Scientist: The target is a DUF551 domain-containing protein from Eubacteriales: MANNGWISVEDRLPEKAGEYLVVYHPCYWDNVGTKICVGIDSFRGKTSWAKKKYQHVTHWQPLPEPPEEE

The starting nanobody, numbered sequentially along its chain, is: QVQLVESGGGSVQAGGSLRLSCAASGYGFLLLRMGWFRQAPGKEREGVAALIQGLSPIYYADSVKGRFTVSLDNAKNTVYLQMNSLKPEDTALYYCAALALIRDSSGRLVLYDYWGQGTQVTVSA

Predicted structure:
Amino acid sequence: MANNGWISVEDRLPEKAGEYLVVYHPCYWDNVGTKICVGIDSFRGKTSWAKKKYQHVTHWQPLPEPPEEE
Amino acid sequence: QVQLVESGGGSVQAGGSLRLSCAASGYGFLLLRMGWFRQAPGKEREGVAALIQGLSPIYYADSVKGRFTVSLDNAKNTVYLQMNSLKPEDTALYYCAALALIRDSSGRLVLYDYWGQGTQVTVSA
């Protein structure tokens, strides 16, 4: 089930290869000891993300469109 | 494209409370990850609290757990830091930071980190 647009990789994976917005771990944000970040990553199809050995994708969503209105 | 403006800092006696706000303004962006950092004189900047939009808060520094709460008002693009039971050790310049999804000059979707100017919090014994 998506949580504010997020889909757990345990629920389902993307149907197509491409770039997605992802939640992943571990990472650091300017000395912050967080283990979780947001990024753009490539899904290579089937079960595989470009982030692999040292970083694990937990959630994904299609890349959203930022609003263009002023 | 995006400006972050902190407010709510000030002076308070130990044991008091303050609520910091950070309003994001501009156009053409989506906020994805928001957080608060602080830097005391002579010390390195440290993370205080962080969250990802649509998920629970993802980080609190050990020194603030149970006392500080980070939250987001999506409709206002504003992140808050509620600071309770303040101690002199919490005295610092507090910075808001946000990771936003934007389009660059080529039209590509990219992630960019924005930082506020900081707001001073001073806690007297």
């Amino acid at each position: 089930m998506a949580n504010n647009g997020w889909i757990s990789v345990e629920d389902r994976l993307p149907e197509k290869a491409g770039e997605y917005l992802v939640v992943y771990h571990p990472c650091y944000w300017d000395n912050v000891g967080t283990k979780i970040c947001v990024g753009i990553d490539s899904f290579r199809g089937k079960t595989s993300w470009a982030k692999k050995k040292y970083q694990h994708v937990t959630h994904w969503q299609p890349l959203p469109e930022p609003p263009e209105e002023e | 494209q995006v400006q972050l403006v902190e407010s709510g800092g000030g002076s308070v006696q130990a044991g008091g409370s303050l609520r910091l706000s950070c309003a994001a303004s501009g156009y053409g962006f989506l906020l994805l990850r928001m957080g608060w950092f602080r830097q005391a004189p002579g010390k390195e900047r440290e993370g205080v609290a962080a969250l990802i939009q649509g998920l629970s808060p993802i980080y609190y520094a050990d020194s603030v757990k149970g006392r500080f709460t980070v939250s987001l008002d999506n409709a206002k693009n504003t992140v808050y830091l509620q600071m309770n039971s303040l101690k002199p050790e919490d005295t610092a310049l507090y910075y808001c930071a946000a990771l936003a999804l934007i389009r660059d000059s080529s039209g590509r979707l990219v992630l960019y980190d924005y930082w506020g100017q900081g707001t001073q919090v001073t806690v007297s014994a």

Colleague: All structures and binding changes here are computed predictions, not laboratory measurements.

Scientist: Take G54F+L55P+R103Y. In CDR2, G54 grazes target N3 and N4, while L55 rests against target W6 and V23. In CDR3, R103 forms a salt bridge with target E65. Should I expect binding to stay intact or change?

Colleague: Expect it to change for the worse. The mutant cannot be placed reliably on the target. Losing a hydrophobic side chain and a charge pair could both matter, but their effects aren't separable.

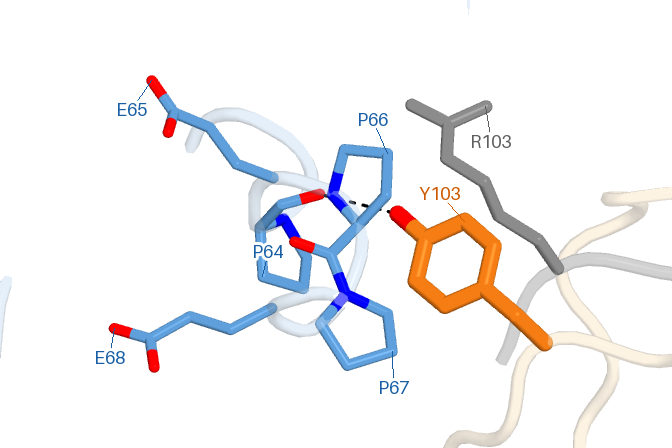
R103Y near target E65 and P66, with the old side chain gray, the new one orange and target residues blue. Here and below, any dashes link polar atoms that lie close in one sampled model; the text goes by what most predictions agree on, which may be fewer bonds.

Scientist: In Y27M+A98G+D113E, CDR1's Y27 lies against target E69, and CDR3's A98 and D113 brush target W29. Is this likely to harm binding?

Colleague: No, it is predicted to be neutral. M27 meets target E70 instead, and the longer E113 hydrogen-bonds to target W29, while binder Y59 loses target V32. Gains and losses may cancel.

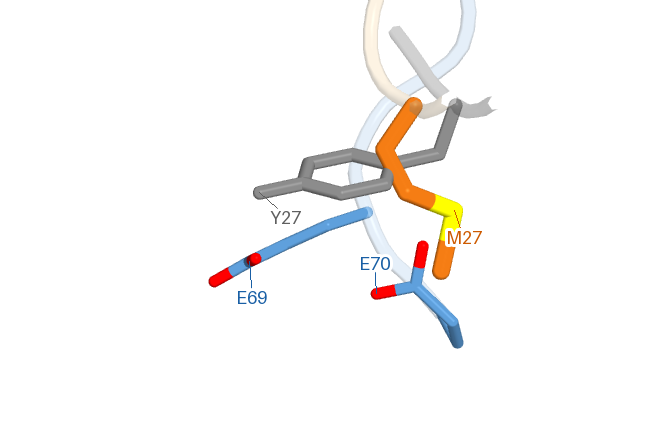
Y27M beside target E69 and E70.

Scientist: Consider F29Y+L55D+Y59H. F29 skims target P66 and P67, L55 contacts target W6 and V23, and Y59 covers target V32 and T34. True or false: this would outperform the baseline, our best design so far.

Colleague: False, it is predicted to underperform, and no dependable pose emerges. Aspartate probably suits L55's greasy surroundings poorly, though the other swaps may contribute.

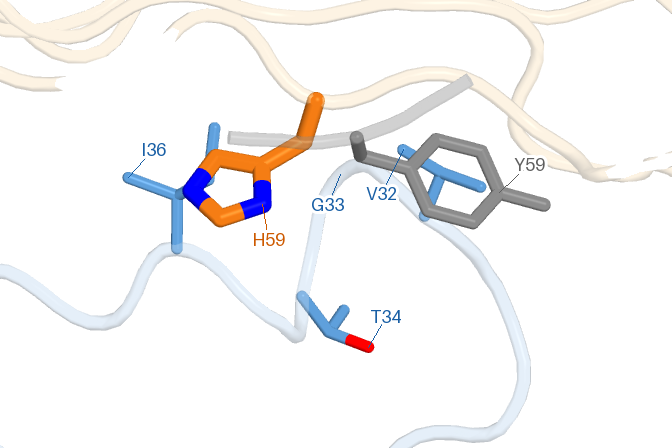
Y59H with target V32, T34 and I36.

Scientist: Is G28V+R33V+I52M predicted to strengthen or weaken binding? G28 makes a backbone-to-backbone hydrogen bond with target P67, R33 leans on target W29, and I52 sits against target W6, C37 and V38.

Colleague: It is predicted to weaken it. V33 and M52 both find hydrophobic partners, but the binder shifts. V28 has no lasting contact, and binder L30 leaves target P64, P66 and P67. A side chain at 28 may disturb CDR1's approach to these prolines.

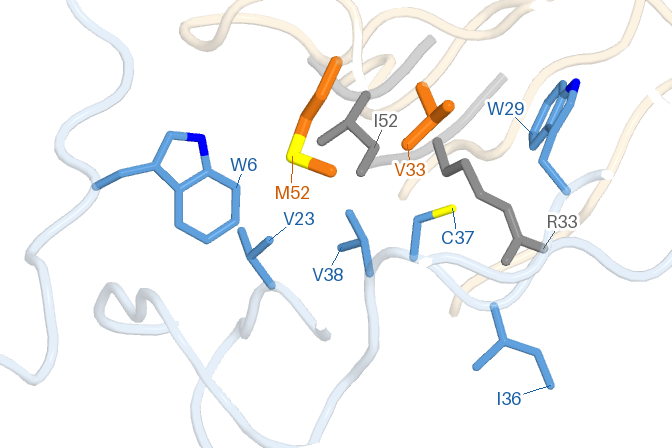
I52M and R33V among target W6, V23, W29 and V38.

Scientist: G28A+R33L+I58P also replaces G28, bonded to target P67, and R33, against target W29. I58 just reaches target I36. Would binding hold or change?

Colleague: The predicted change is for the worse. The pose moves again, A28 and P58 make no consistent contact, and L33 only grazes target K35, C37 and V38. Binder L30 loses the same prolines. Both shifted mutants alter 28 and 33, so either position could be responsible.

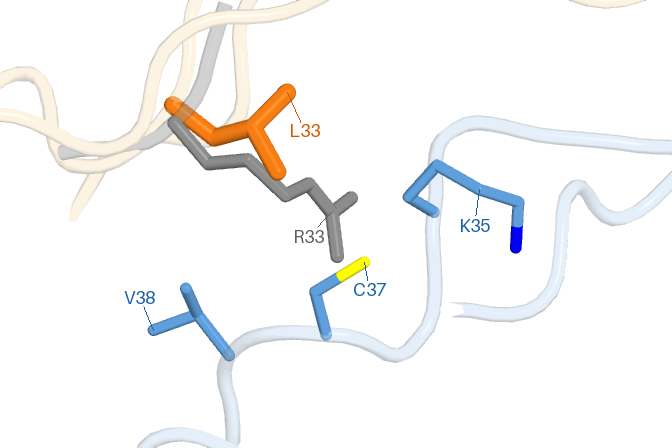
R33L near target K35, C37 and V38, with the old binder laid onto the new pose.

Scientist: What about A98I alone, where the alanine brushes target W29? Is that likely to be harmful?

Colleague: No, likely neutral in the prediction. I98 makes no persistent contact with the target, so the extra bulk apparently adds nothing to the interface.

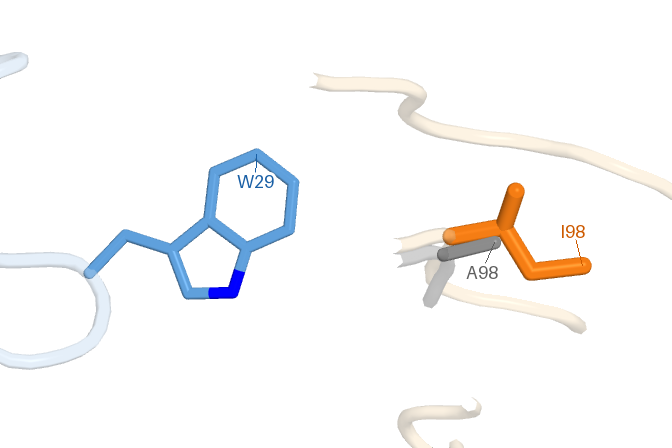
A98I near target W29.

Scientist: In L32A+G54D+L101Y, L32 nestles against target L21 and V38, G54 skims target N3 and N4, and L101 lies on target P64 and P66. True or false: this beats the baseline.

Colleague: False, it is predicted to fall far below it, with no trustworthy placement. Alanine may leave a hydrophobic gap, and tyrosine may crowd the prolines, but neither is tested alone.

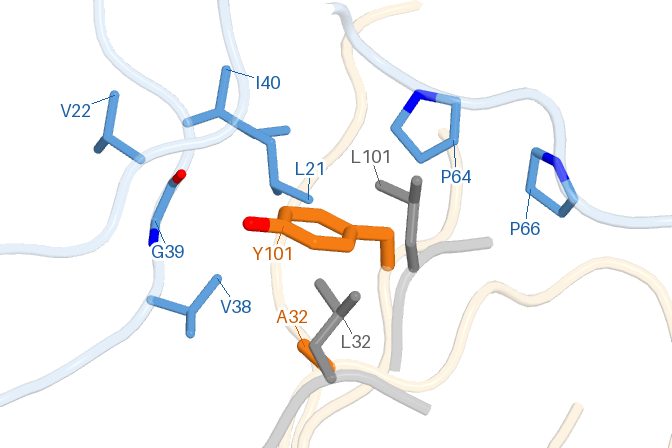
L101Y and L32A near target L21, V38, P64 and P66, with the mutant laid onto the earlier pose.

Scientist: Does G54D+L99R+L111A strengthen or weaken predicted binding? G54 is close to target N3 and N4, L99 contacts target V38, and L111 covers target G39 and I40.

Colleague: It is predicted to weaken it. D54 stays marginal, and R99 adds a hydrogen bond to the backbone of target V38, but A111 loses hold of the strand. Binder F37, A50 and Y59 each lose a contact too. New polar bonds apparently don't repay the lost packing.

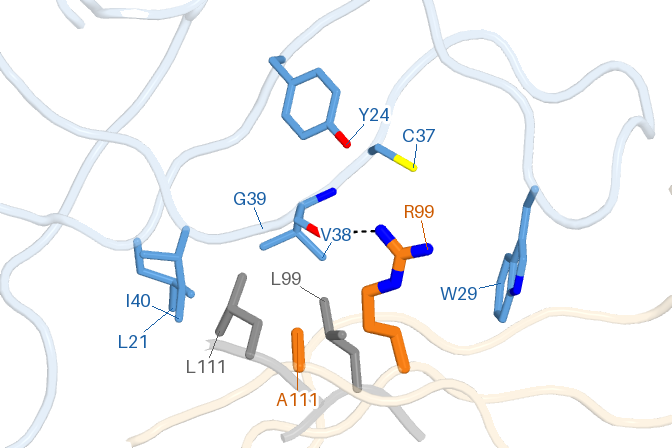
L99R and L111A along target V38, G39 and I40.

Scientist: L101M changes only the leucine lying on target P64 and P66. Should binding stay intact or change?

Colleague: It should stay intact, by the prediction. M101 keeps both prolines and reaches target I40, while binder L30, A97 and W115 each drop a contact. A flexible hydrophobic chain of similar size seems an adequate substitute.

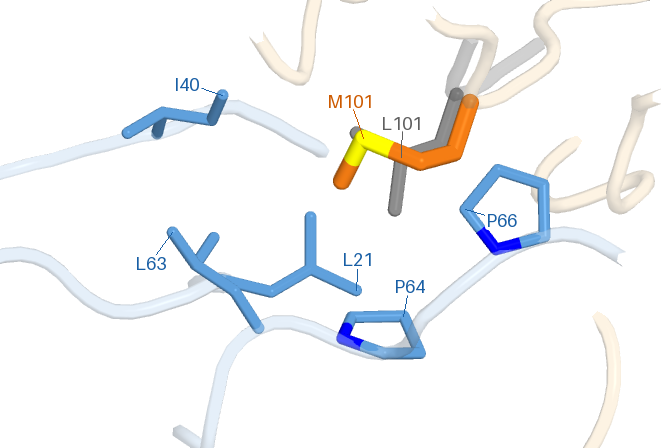
L101M beside target I40, P64 and P66.

Scientist: Q53 hydrogen-bonds through its backbone to target W6. Is Q53V likely to hurt?

Colleague: No, the predicted effect is neutral. The bond survives, presumably because it doesn't need the glutamine side chain. V53 gains contact with target N4, while some contacts elsewhere disappear, including binder R45's salt bridge with target D30.

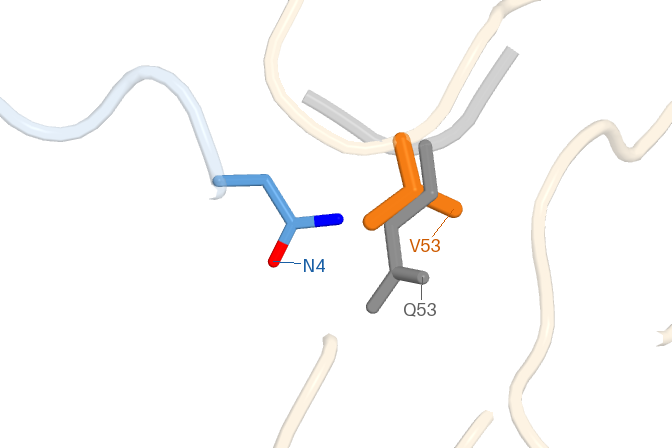
Q53V next to target N4.

Scientist: R33Q replaces the CDR1 arginine leaning on target W29. True or false: it would outperform the baseline.

Colleague: True, it is predicted to outperform it, and becomes the new baseline. Q33 keeps target W29, adds target C37 and hydrogen-bonds to the backbone of target V38. Its amide probably satisfies an exposed strand edge, which the valine and leucine side chains tried earlier cannot do.

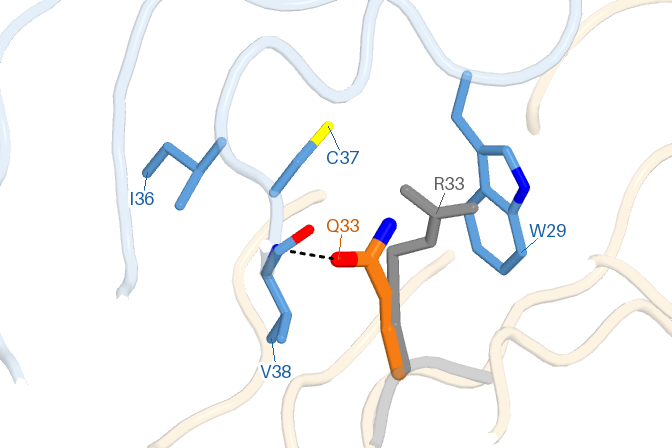
R33Q with target W29, C37 and V38.

Scientist: On that baseline, take Q53V+G54E+L111V. Q53 has its backbone bond to target W6, G54 grazes the target's N-terminal loop, and L111 contacts target V38, G39 and I40. Is predicted binding stronger or weaker?

Colleague: It is predicted to be stronger, so all three swaps carry forward. V53 keeps the bond, E54 settles against target N4, and V111 retains target G39 and I40. Binder Q33 gains a hydrogen bond to the backbone of target I36. The strand may fit more closely, but no single swap can be credited.

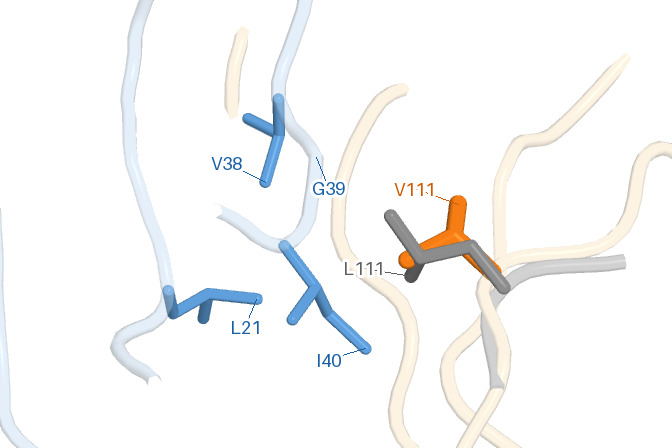
L111V against target V38, G39 and I40.

Scientist: In G26A+S56T+R103K, neither G26 nor S56 regularly meets the target, and R103 pairs with target E65. Should I expect any change in binding?

Colleague: Yes, a predicted change for the worse. Yet K103 keeps the salt bridge, A26 and T56 stay out of contact, and binder Y59 gains target K35. The contacts don't explain this loss.

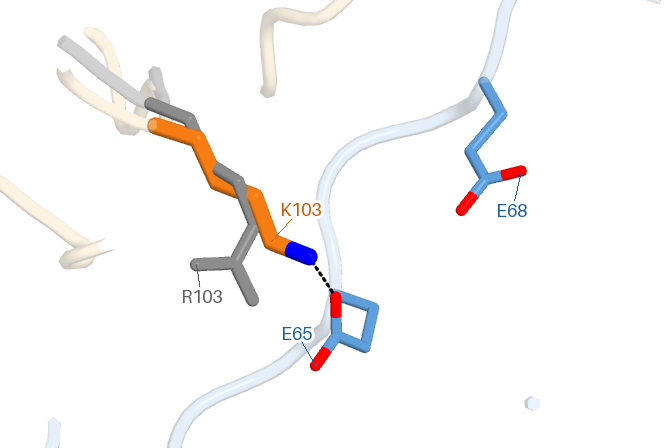
R103K near target E65 and E68.

Scientist: Is F29L+L101T+L109M likely to be harmful? F29 skims target P66 and P67, L101 lies on target P64 and P66, and L109 meets target L63 and P66.

Colleague: Yes, it is predicted to be very harmful. L29 loses contact, T101 only brushes target L21 and P64, and M109 moves to target I40 and P64. Binder R103 also loses its salt bridge. Threonine may be too short and polar for a spot that accepts leucine or methionine.

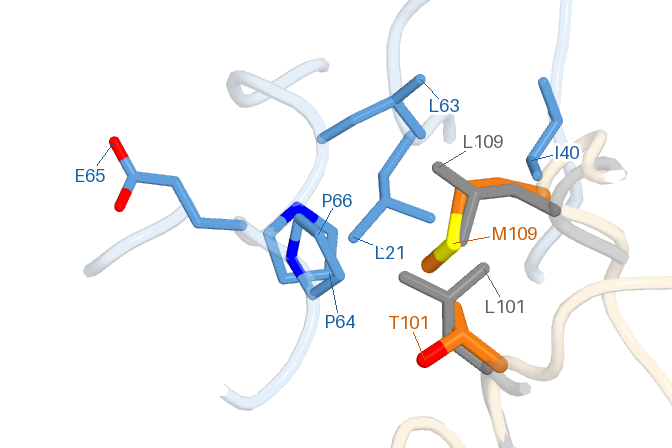
L109M and L101T around target I40, L63, P64 and P66.

Scientist: Consider Y27G+G28N+L101G. Y27 now just reaches target E70, G28 grazes target P66 and P67, and L101 covers target P64 and P66. True or false: this outperforms the baseline.

Colleague: False, it is predicted to do far worse, and its position on the target is unresolved. Glycine at 101 removes the side chain covering the prolines, a plausible cause, though the CDR1 swaps could share the blame.

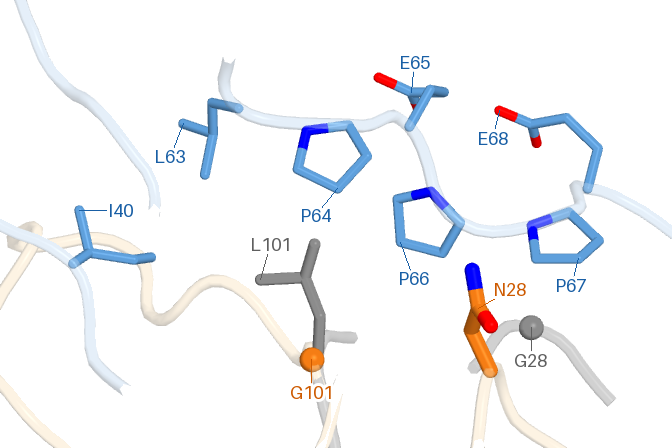
L101G and G28N near target P64, P66 and P67, with the mutant laid onto the earlier pose.

Scientist: Would E54W+S56Y+L109I strengthen or weaken binding? E54 rests on target N4, S56 has no regular partner, and L109 contacts target L63 and P66.

Colleague: The prediction is weaker binding. W54 still meets target N4, Y56 finds no partner, and I109 keeps its contacts and adds target E65. However, binder V53 loses its backbone bond to target W6, perhaps because the bulky aromatics displace CDR2.

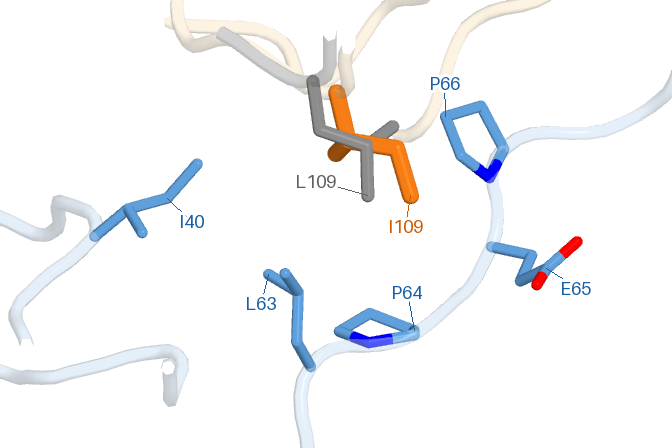
L109I beside target L63, E65 and P66.

Scientist: In L32V+A50M+S56P, L32 sits against target L21 and V38, while A50 and S56 have no stable contact in this baseline. Does binding stay intact or change?

Colleague: It is predicted to change for the better, and these swaps are kept. V32 holds target V38 but gives up target L21, M50 reaches target N31, and binder Q33 picks up target C37 again. P56 makes no lasting contact. Methionine may fill spare space and proline may stiffen CDR2, but their contributions are unresolved.

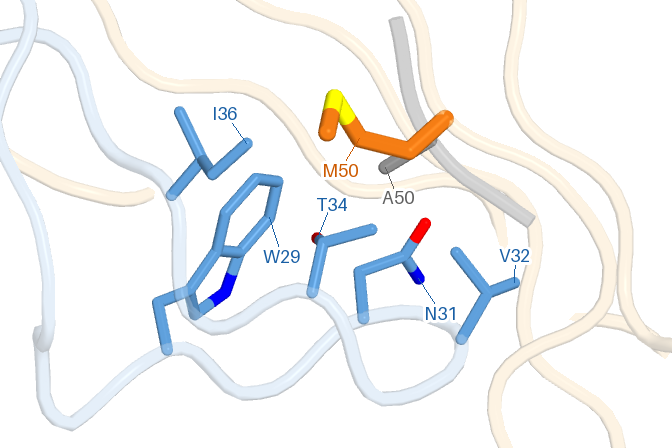
A50M near target W29, N31 and V32.

Scientist: Which design comes out best overall?

Colleague: That last mutant, carrying L32V+R33Q+A50M+Q53V+G54E+S56P+L111V. It is predicted to bind far better than the start, with a confidently modelled interface: QVQLVESGGGSVQAGGSLRLSCAASGYGFLLVQMGWFRQAPGKEREGVAMLIVELPPIYYADSVKGRFTVSLDNAKNTVYLQMNSLKPEDTALYYCAALALIRDSSGRLVVYDYWGQGTQVTVSA

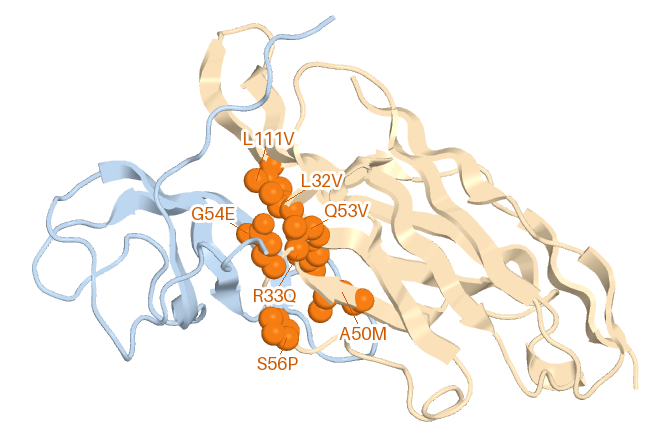
The final complex, with the target pale blue, the binder pale orange and side chains that differ from the start as orange spheres.

Scientist: So what does this target want from a binder?

Colleague: The predictions favor hydrophobic cover with a few well-placed polar bonds. The clearest evidence is for glutamine at binder 33, which bonds to the backbone of target I36 and V38. Around it, binder V32, L99 and V111 line the same strand, while binder F37, A97 and W115 surround target W29, and M50 reaches target N31.

At the target's proline-rich tail, they favor leucine or methionine at binder 101, supported by L30 and L109, with R103 paired to target E65. Near target W6, they favor hydrophobic I52 and L55 in the binder and an intact backbone bond from position 53.

They disfavor mutants that replace binder G28 or L55, put glycine, threonine or tyrosine at 101, cut 32 or 111 down to alanine, or place an aromatic or aspartate at 54. Those swaps all came in combinations, so each warning is tentative.